# Mutating a minibinder against deoxycytidine triphosphate deaminase

The surface covered by the binder was a patch of loops and one strand edge on deoxycytidine triphosphate deaminase from leotiomyceta, where aromatic rings lay among acidic side chains. The binder was a 66-residue miniprotein. Every structure and effect on binding described here was computed, and none was measured.

Target sequence: MTLPGHALVSRKIINGLVSPSLQVQLFGVDLTLERVLTWTSAGTVDLDNSPPPTNLPPGSYLVEFNETVSVPLDVMGQLFVRSSLFRSGALLSAGVMDAGYTGAVGAMLQVVNPAGLRVYWEARLGQFVFHQMSEPVEGYDGVYQGSTRVG

Starting binder: SLEEFFAKAREVFKKLARAIRAKLVSEGMEDVQVAVTEKKEGNTLTRTATFENDKDEKTHVFTFTA

This is the structural model for those sequences.
Amino acid sequence: MTLPGHALVSRKIINGLVSPSLQVQLFGVDLTLERVLTWTSAGTVDLDNSPPPTNLPPGSYLVEFNETVSVPLDVMGQLFVRSSLFRSGALLSAGVMDAGYTGAVGAMLQVVNPAGLRVYWEARLGQFVFHQMSEPVEGYDGVYQGSTRVG
Amino acid sequence: SLEEFFAKAREVFKKLARAIRAKLVSEGMEDVQVAVTEKKEGNTLTRTATFENDKDEKTHVFTFTA
């Protein structure tokens, strides 16, 4: 059962919205871009592009959103790219948003367009969609629990 | 430190820029996009926000210096 966007806010599953009237959708909540990071070595994130550059060259980036999550034990989430982004030749990839996770939200932004990608401050790159599971599960207990920053 | 000063300045800028965007939206500016640039010169940080609407070609500019 997919949760409506207003329930994600009212139940405090997604927190820290910049503009609820713009971000809350029928089936989910749009996230707002906070940072664009690059890898300087294998597994190390070291360059902070805040504010985002007006043109990102082709490549792969770690993005951090302004919003945070607190996911109930009977709910899991998925992040979907907004159509304006993939029509501009970019992809947004994320793992499953685990039940029981509390913390910062990130994704991998892949700029495939050879001309690069124009991004704006607090751009809405993706929409979070959450699903009610048939039963609760043991919660997330990994190394990122409670993180305030991606990377 | 200088880094801590810049971080605080960026948080002040963020609050002000969000307020300006909200005001422009409330006054009827649809689909506001914000382009932000930053310039550091010695101990001075300057951020410029340009508020755009492609349909009406309207722009507002806000410059913040700390």

At the outset, the binder's first helix and first strand enclosed target Trp121. The helix also formed salt bridges with target Glu34 and Glu122, while the strand touched target Pro51 and Tyr120. Each mutant was built from, and compared with, the best design so far, called the incumbent. Residues belong to the binder unless assigned to the target.

## 1. R21S/T37R

Bearing R21S/T37R, the binder was predicted to bind much less strongly. Helix residue Arg21 had formed a salt bridge with target Glu122, which the short, neutral serine could not replace. On the first strand, Thr37 had only grazed target Pro51, and arginine found no lasting partner. The lost charge pair was the likelier cause.

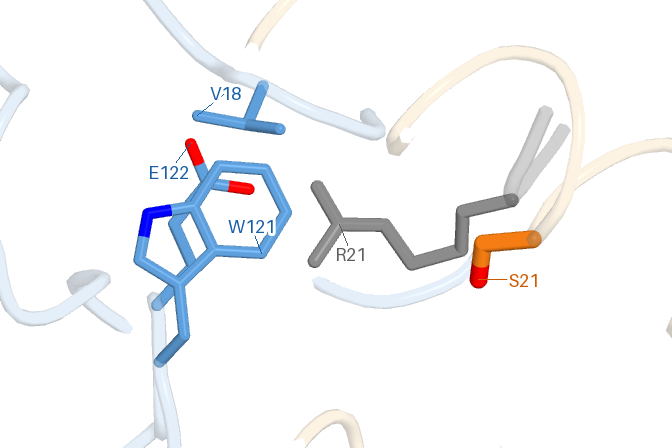
R21S near target Val18, Trp121 and Glu122, with the old side chain gray, the new one orange and target residues blue. Dashes in these pictures mark polar contacts in a single prediction; some don't hold up in repeat predictions, and the text doesn't count them.

## 2. R18K/A35T/E38D/R47N

The R18K/A35T/E38D/R47N mutant was judged far worse than the incumbent in predicted binding. It could not be placed reliably on the target. Helix residue Arg18 had touched target Val18 and Trp121, hydrogen-bonded to target Asn66 and paired with target Glu122. Lysine keeps the charge but lacks the flat, multiply bonding guanidinium group. The three strand mutations may also have contributed.

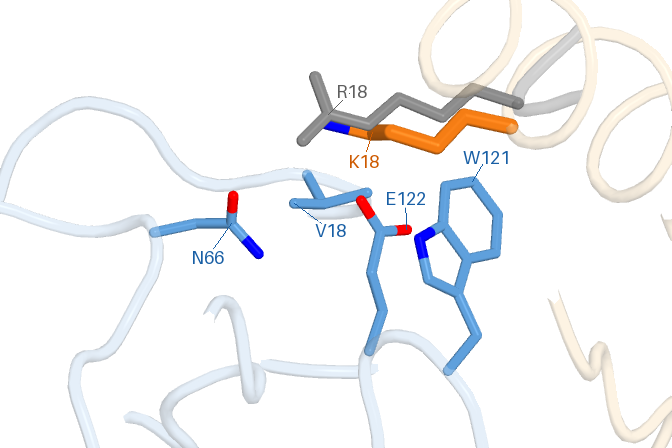
R18K, laid onto the earlier pose, with target Val18, Asn66, Trp121 and Glu122.

## 3. R18Q/A35R

Built from the incumbent, R18Q/A35R was modelled as much the weaker binder. Again no dependable pose emerged. Glutamine could not supply Arg18's salt bridge to target Glu122, and arginine added bulk where Ala35 had rested against target Tyr120. Either could have disrupted docking.

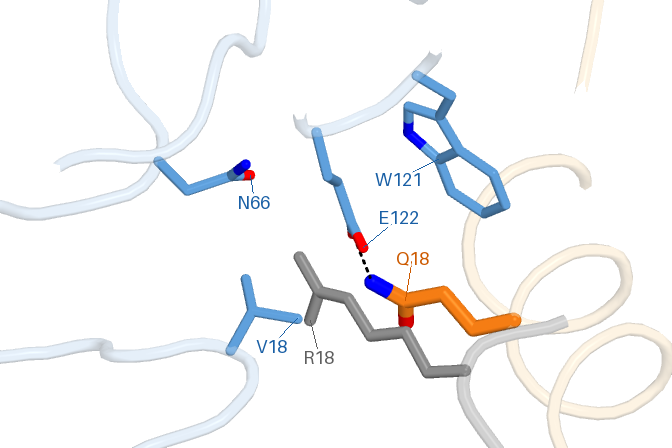
R18Q with target Val18, Asn66, Trp121 and Glu122.

## 4. V34T/R47E

With V34T/R47E, predicted binding fell sharply. Thr34 kept valine's packing and backbone hydrogen bond with target Trp121, but brought a polar hydroxyl to a hydrophobic contact. Position 47, on the second strand, reversed its charge while remaining marginal to the interface. The contacts alone did not explain so large a loss.

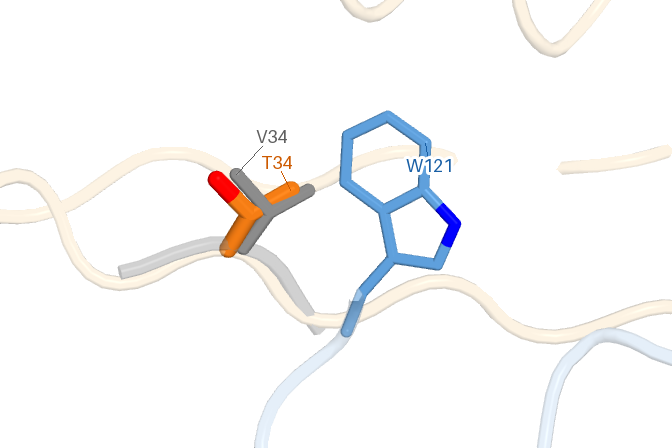
V34T beside target Trp121.

## 5. F13S/E52D

Set against the incumbent, F13S/E52D was computed to bind far worse. Its position on the target was uncertain. Helix residue Phe13 had packed against target Trp121, whereas Glu52 on the second strand had only brushed target Tyr120. Removing the large ring plausibly damaged both the tryptophan's pocket and the binder's core.

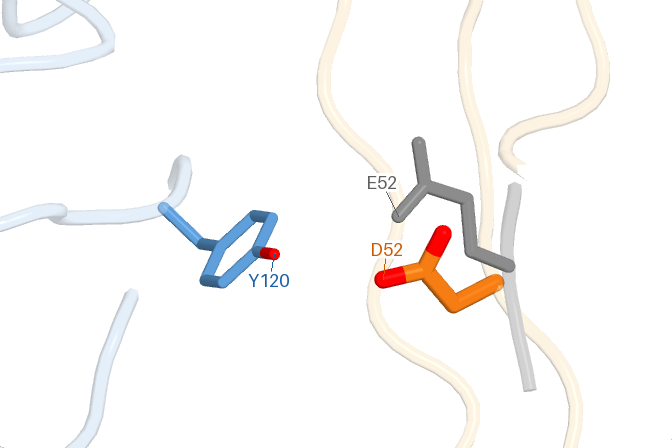
E52D, laid onto the earlier pose, near target Tyr120.

## 6. V12I/M29Y/Q33N/K40R

The V12I/M29Y/Q33N/K40R mutant was predicted to be the stronger binder and became the incumbent. On the first strand, Lys40 had lacked a stable partner, but Arg40 engaged target Asp48 through packing, a salt bridge and a backbone hydrogen bond. Asn33 kept glutamine's contact with target Tyr120, while helix position 12 and loop position 29 stayed out of contact.

The binder also shifted. Lys14 exchanged its salt bridge with target Glu34 for a hydrogen bond to target Asn66. Arg40 offered the clearest explanation for the gain, although it was not tested alone.

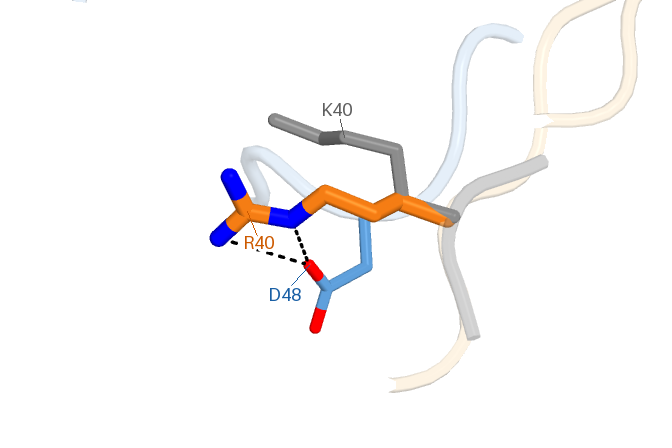
K40R with target Asp48, the old binder laid onto the new pose.

## 7. A17L/V36A

Carrying A17L/V36A, the binder was expected to hold the target much less tightly. Both original residues had packed on target Trp121, from helix and strand respectively. Leu17 still did, but Ala36 touched target Pro51 instead. Enlarging one wall of the pocket apparently did not compensate for shrinking the other.

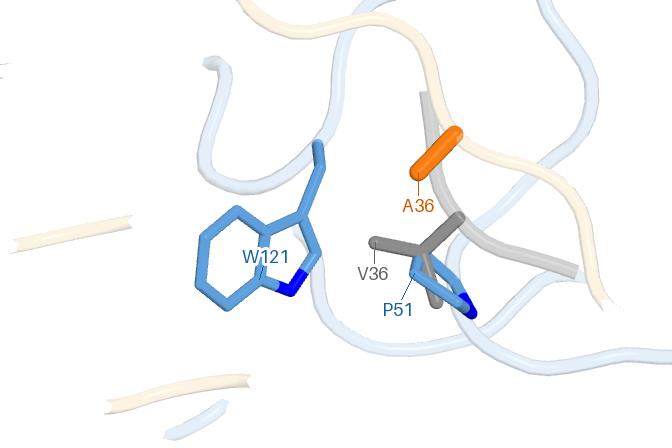
V36A with target Pro51 and Trp121.

## 8. R21G/A35L/R40L/E52I

The predicted binding of R21G/A35L/R40L/E52I was far below the incumbent's. Salt bridges disappeared from positions 21, 40 and 52 to target Glu122, Asp48 and Arg118, respectively. Leu35 extended alanine's contact with target Thr54 to target Arg118 and Tyr120, and Leu40 touched target Asn49. Extra nonpolar packing seemed a poor substitute for charge pairing.

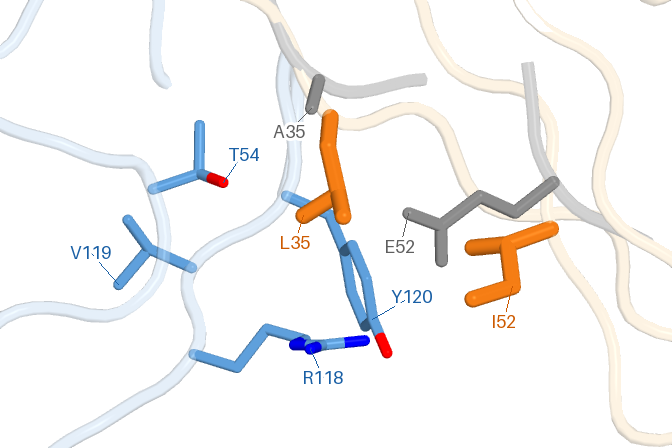
A35L and E52I with target Thr54, Arg118, Val119 and Tyr120.

## 9. V34I/A35L

Made from the incumbent, V34I/A35L was a much weaker binder in the prediction. Ile34 retained valine's contacts with target Trp121, while position 35 moved from target Thr54 to Tyr120. The pose shifted, and Glu38 lost its bonds to target Arg35 and Ser50. The added bulk may have displaced the strand.

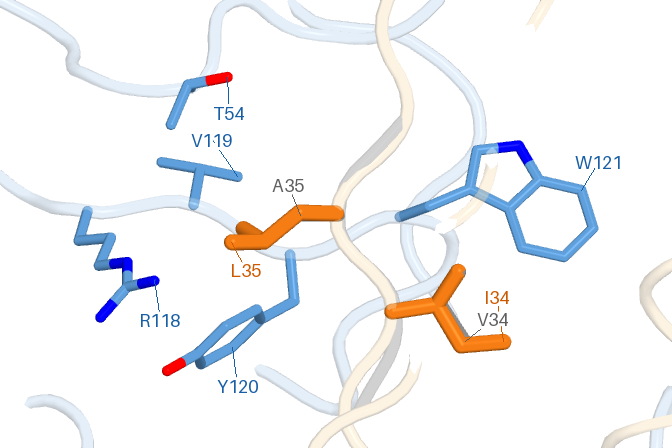
V34I and A35L with target Thr54, Tyr120 and Trp121, the old binder laid onto the new pose.

## 10. N33F/E38R

Bearing N33F/E38R, the binder had much lower predicted affinity. Phe33 still packed on target Tyr120. Farther along the strand, Glu38 had paired with target Arg35 and bonded to the backbone of target Ser50. Arg38 paired with target Glu34 instead, and Arg47 lost that partner. Arg40 also lost its backbone bond to target Asp48, so the new salt bridge seemingly came at the expense of a wider network.

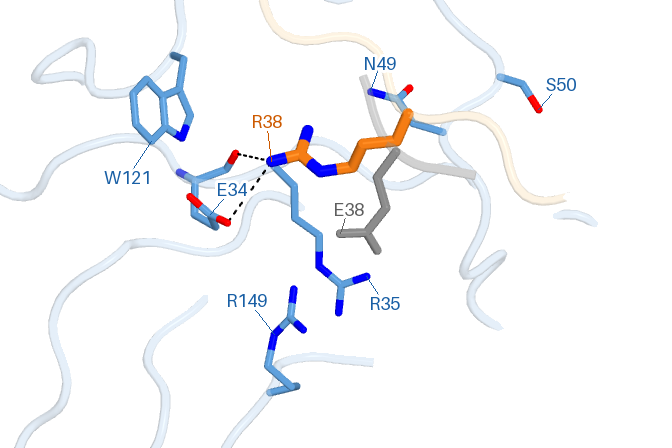
E38R with target Glu34, Arg35, Ser50 and their neighbours.

## 11. K14R/D56T

The K14R/D56T mutant was judged worse in computed binding. On the helix, Arg14 gained a salt bridge to target Glu34 but lacked lysine's hydrogen bond to target Asn66. Loop position 56 lost a faint contact with target Tyr120. Val34's backbone bond to target Trp121 and Glu38's salt bridge also vanished, perhaps outweighing the gain.

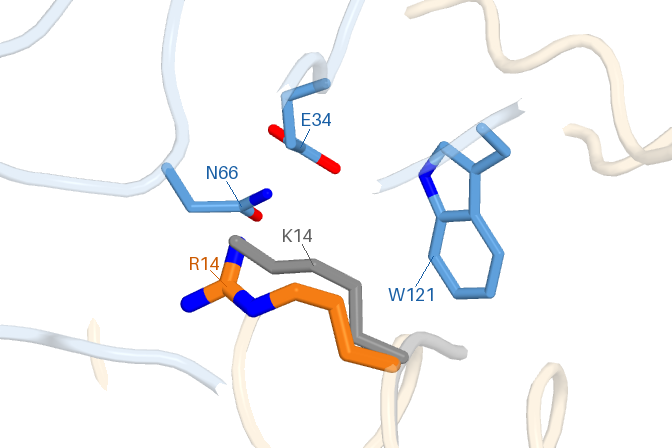
K14R with target Glu34, Asn66 and Trp121.

## 12. V34L/T37H

Derived from the incumbent, V34L/T37H was predicted to be the weaker binder by a wide margin. Leu34 preserved the contacts with target Trp121, but His37 met target Pro51 where threonine had met Pro52. Glu38 and Arg40 lost their backbone bonds, suggesting that the strand fitted this target loop less well.

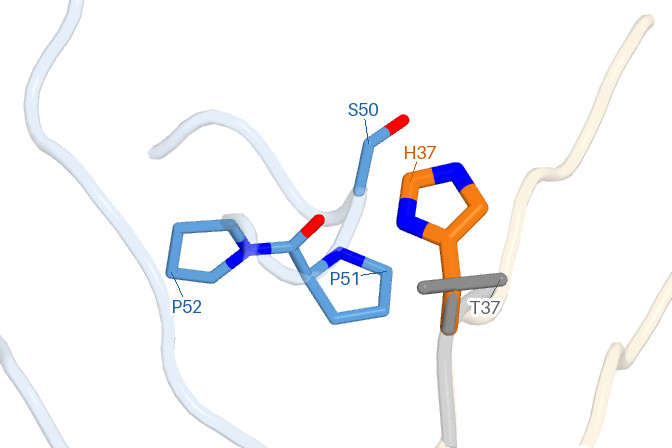
T37H with target Ser50, Pro51 and Pro52.

## 13. R10E/R18M/N33Y/R47Y

With R10E/R18M/N33Y/R47Y, modelled binding was far weaker. No reliable complex was obtained. Helix residue Arg10 had lain near target Arg35 and Arg149, so glutamate might have relieved repulsion. However, Met18 and Tyr47 could not replace the salt bridges to target Glu122 and Glu34, and Tyr33 added bulk beside target Tyr120.

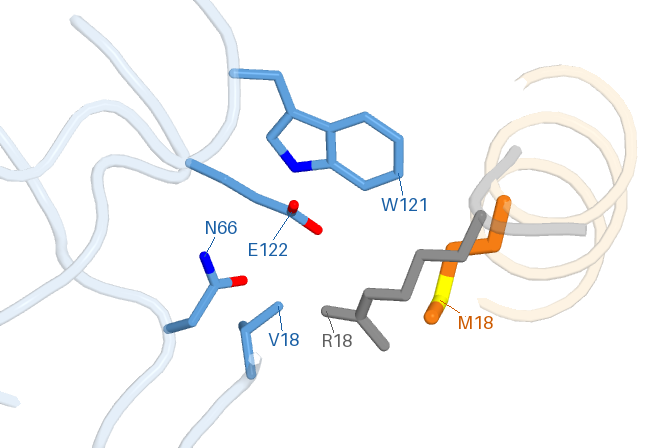
R18M with target Val18, Asn66, Trp121 and Glu122.

## 14. A7E/K55E

Compared with the incumbent, A7E/K55E was predicted to bind better, and both mutations were kept. Ala7, early in the helix, had made no steady contact. Glu7 packed against target Arg149 and formed a salt bridge with it, probably offsetting the nearby positive charges of Arg10 and Arg47. Loop position 55 stayed out of contact.

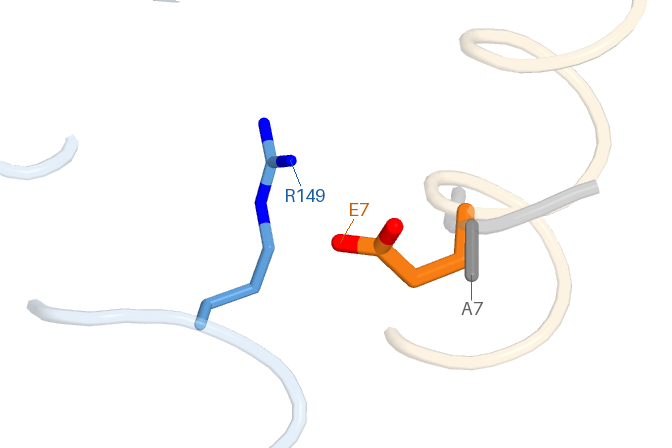
A7E with target Arg149.

## 15. R18F/E38L/R40Q/E52I

The R18F/E38L/R40Q/E52I mutant was computed to be a far weaker binder. It had no trustworthy pose. The original residues had paired with target Glu122, Arg35, Asp48 and Arg118, respectively. Neutral replacements removed charge complementarity across the whole site, so no single mutation could be blamed.

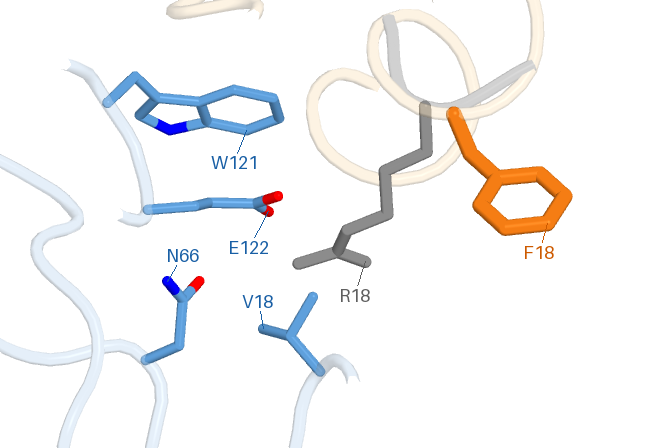
R18F, laid onto the earlier pose, with target Val18, Asn66, Trp121 and Glu122.

## 16. K39E/R47F

Bearing K39E/R47F, the binder was expected to bind much less strongly. Strand residue Lys39 had skimmed target Asp48, which glutamate would tend to repel, and Arg47 had paired with target Glu34. Neither replacement held a contact. The binder shifted, and Glu7 lost target Arg149.

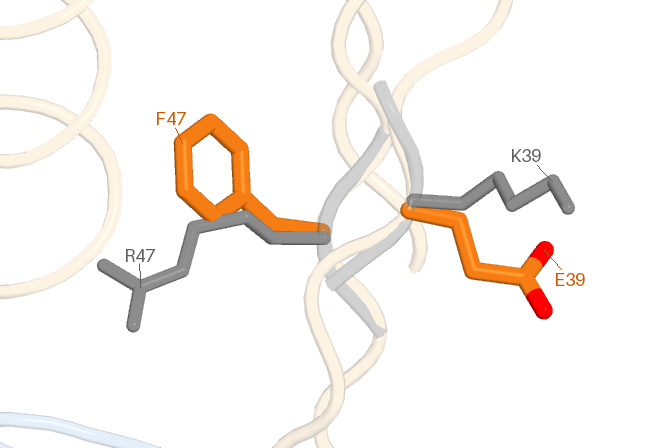
R47F and K39E, the old binder laid onto the new pose, with no target residue close enough to draw.

## 17. V36I/R40K

The V36I/R40K mutant fell far short of the incumbent in predicted binding. Ile36 kept target Trp121 and also reached target Pro51. Lys40, however, held none of arginine's contacts with target Leu47 and Asp48, suggesting that positive charge alone was insufficient there.

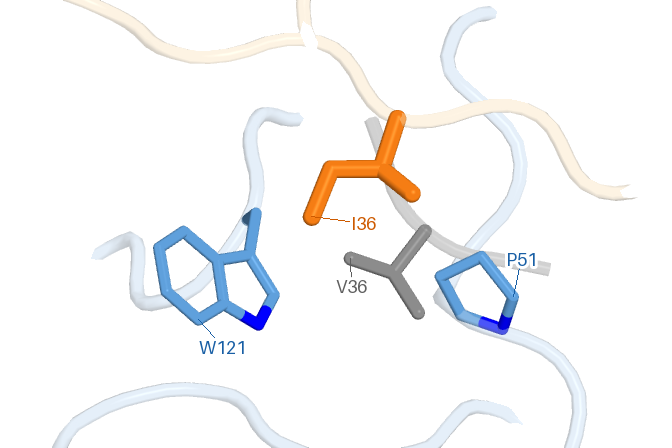
V36I with target Pro51 and Trp121.

## 18. E41K/D56E

Built from the incumbent, E41K/D56E was the stronger binder as modelled, and replaced it. Neither Lys41 on the first strand nor Glu56 in a loop held a steady target contact. Elsewhere, Phe13 gained packing on target Trp121 and Glu52 on target Tyr120. The benefit appeared indirect, and the contacts did not reveal its origin.

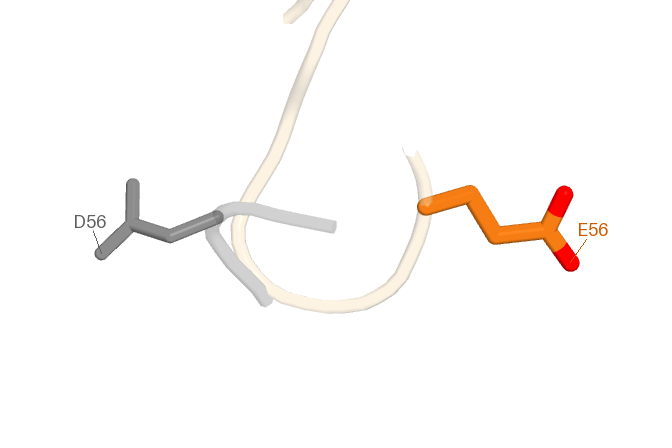
D56E, the old binder laid onto the new pose, with no target residue close enough to draw.

## 19. N33G/R40K

With N33G/R40K, predicted binding weakened greatly. Gly33 gave up most of the contact with target Tyr120 and probably loosened the strand. Lys40 only grazed target Asp48, losing arginine's salt bridge and its bonds to the backbone of target Leu47 and Asp48. This echoed mutant 17, though again lysine was not the only change.

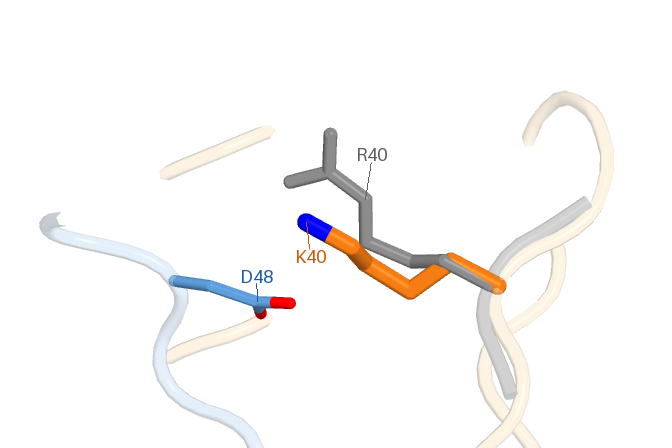
R40K with target Asp48, the old binder laid onto the new pose.

## What the predictions favored

The best design was mutant 18, which carried A7E/V12I/M29Y/Q33N/K40R/E41K/K55E/D56E relative to the start. It was predicted to bind far better than the starting binder, with a confidently modelled interface.

Final binder: SLEEFFEKAREIFKKLARAIRAKLVSEGYEDVNVAVTEKRKGNTLTRTATFENDEEEKTHVFTFTA

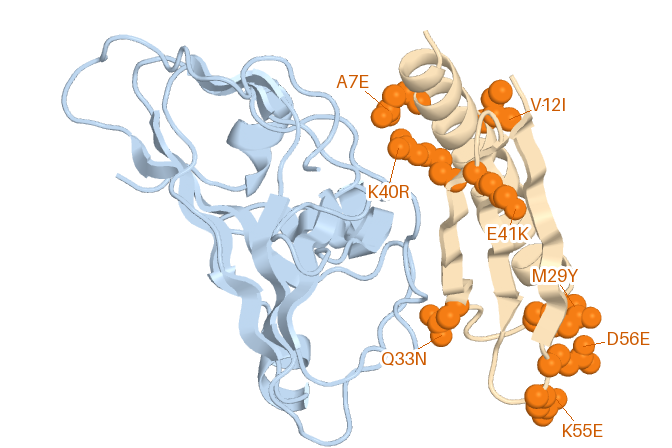
The final complex, with the target pale blue, the binder pale orange and side chains differing from the start as orange spheres.

Because every mutant combined mutations, the preferences of individual positions remained inferences. The predictions favored a snug pocket around target Trp121, made from aromatic Phe13, small Ala17, Val34 and Val36, and flanked by Lys14 and Arg18. Val34 added a backbone hydrogen bond, and Asn33 rested against target Tyr120.

Around this center, they favored matched charges. Arg18 and Arg21 met target Glu122, Arg47 met target Glu34, and Arg40 anchored the strand at target Asp48. Glu3 and Glu7 met target Arg149, Glu38 met target Arg35, and Glu52 met target Arg118.

The predictions disfavored mutants that resized the pocket residues, added bulk at strand positions 35 and 37, or neutralized or reversed paired charges. Even lysine appeared a poor substitute for arginine at positions 18 and 40, where the shape and hydrogen bonding of the side chain seemed to matter along with its charge.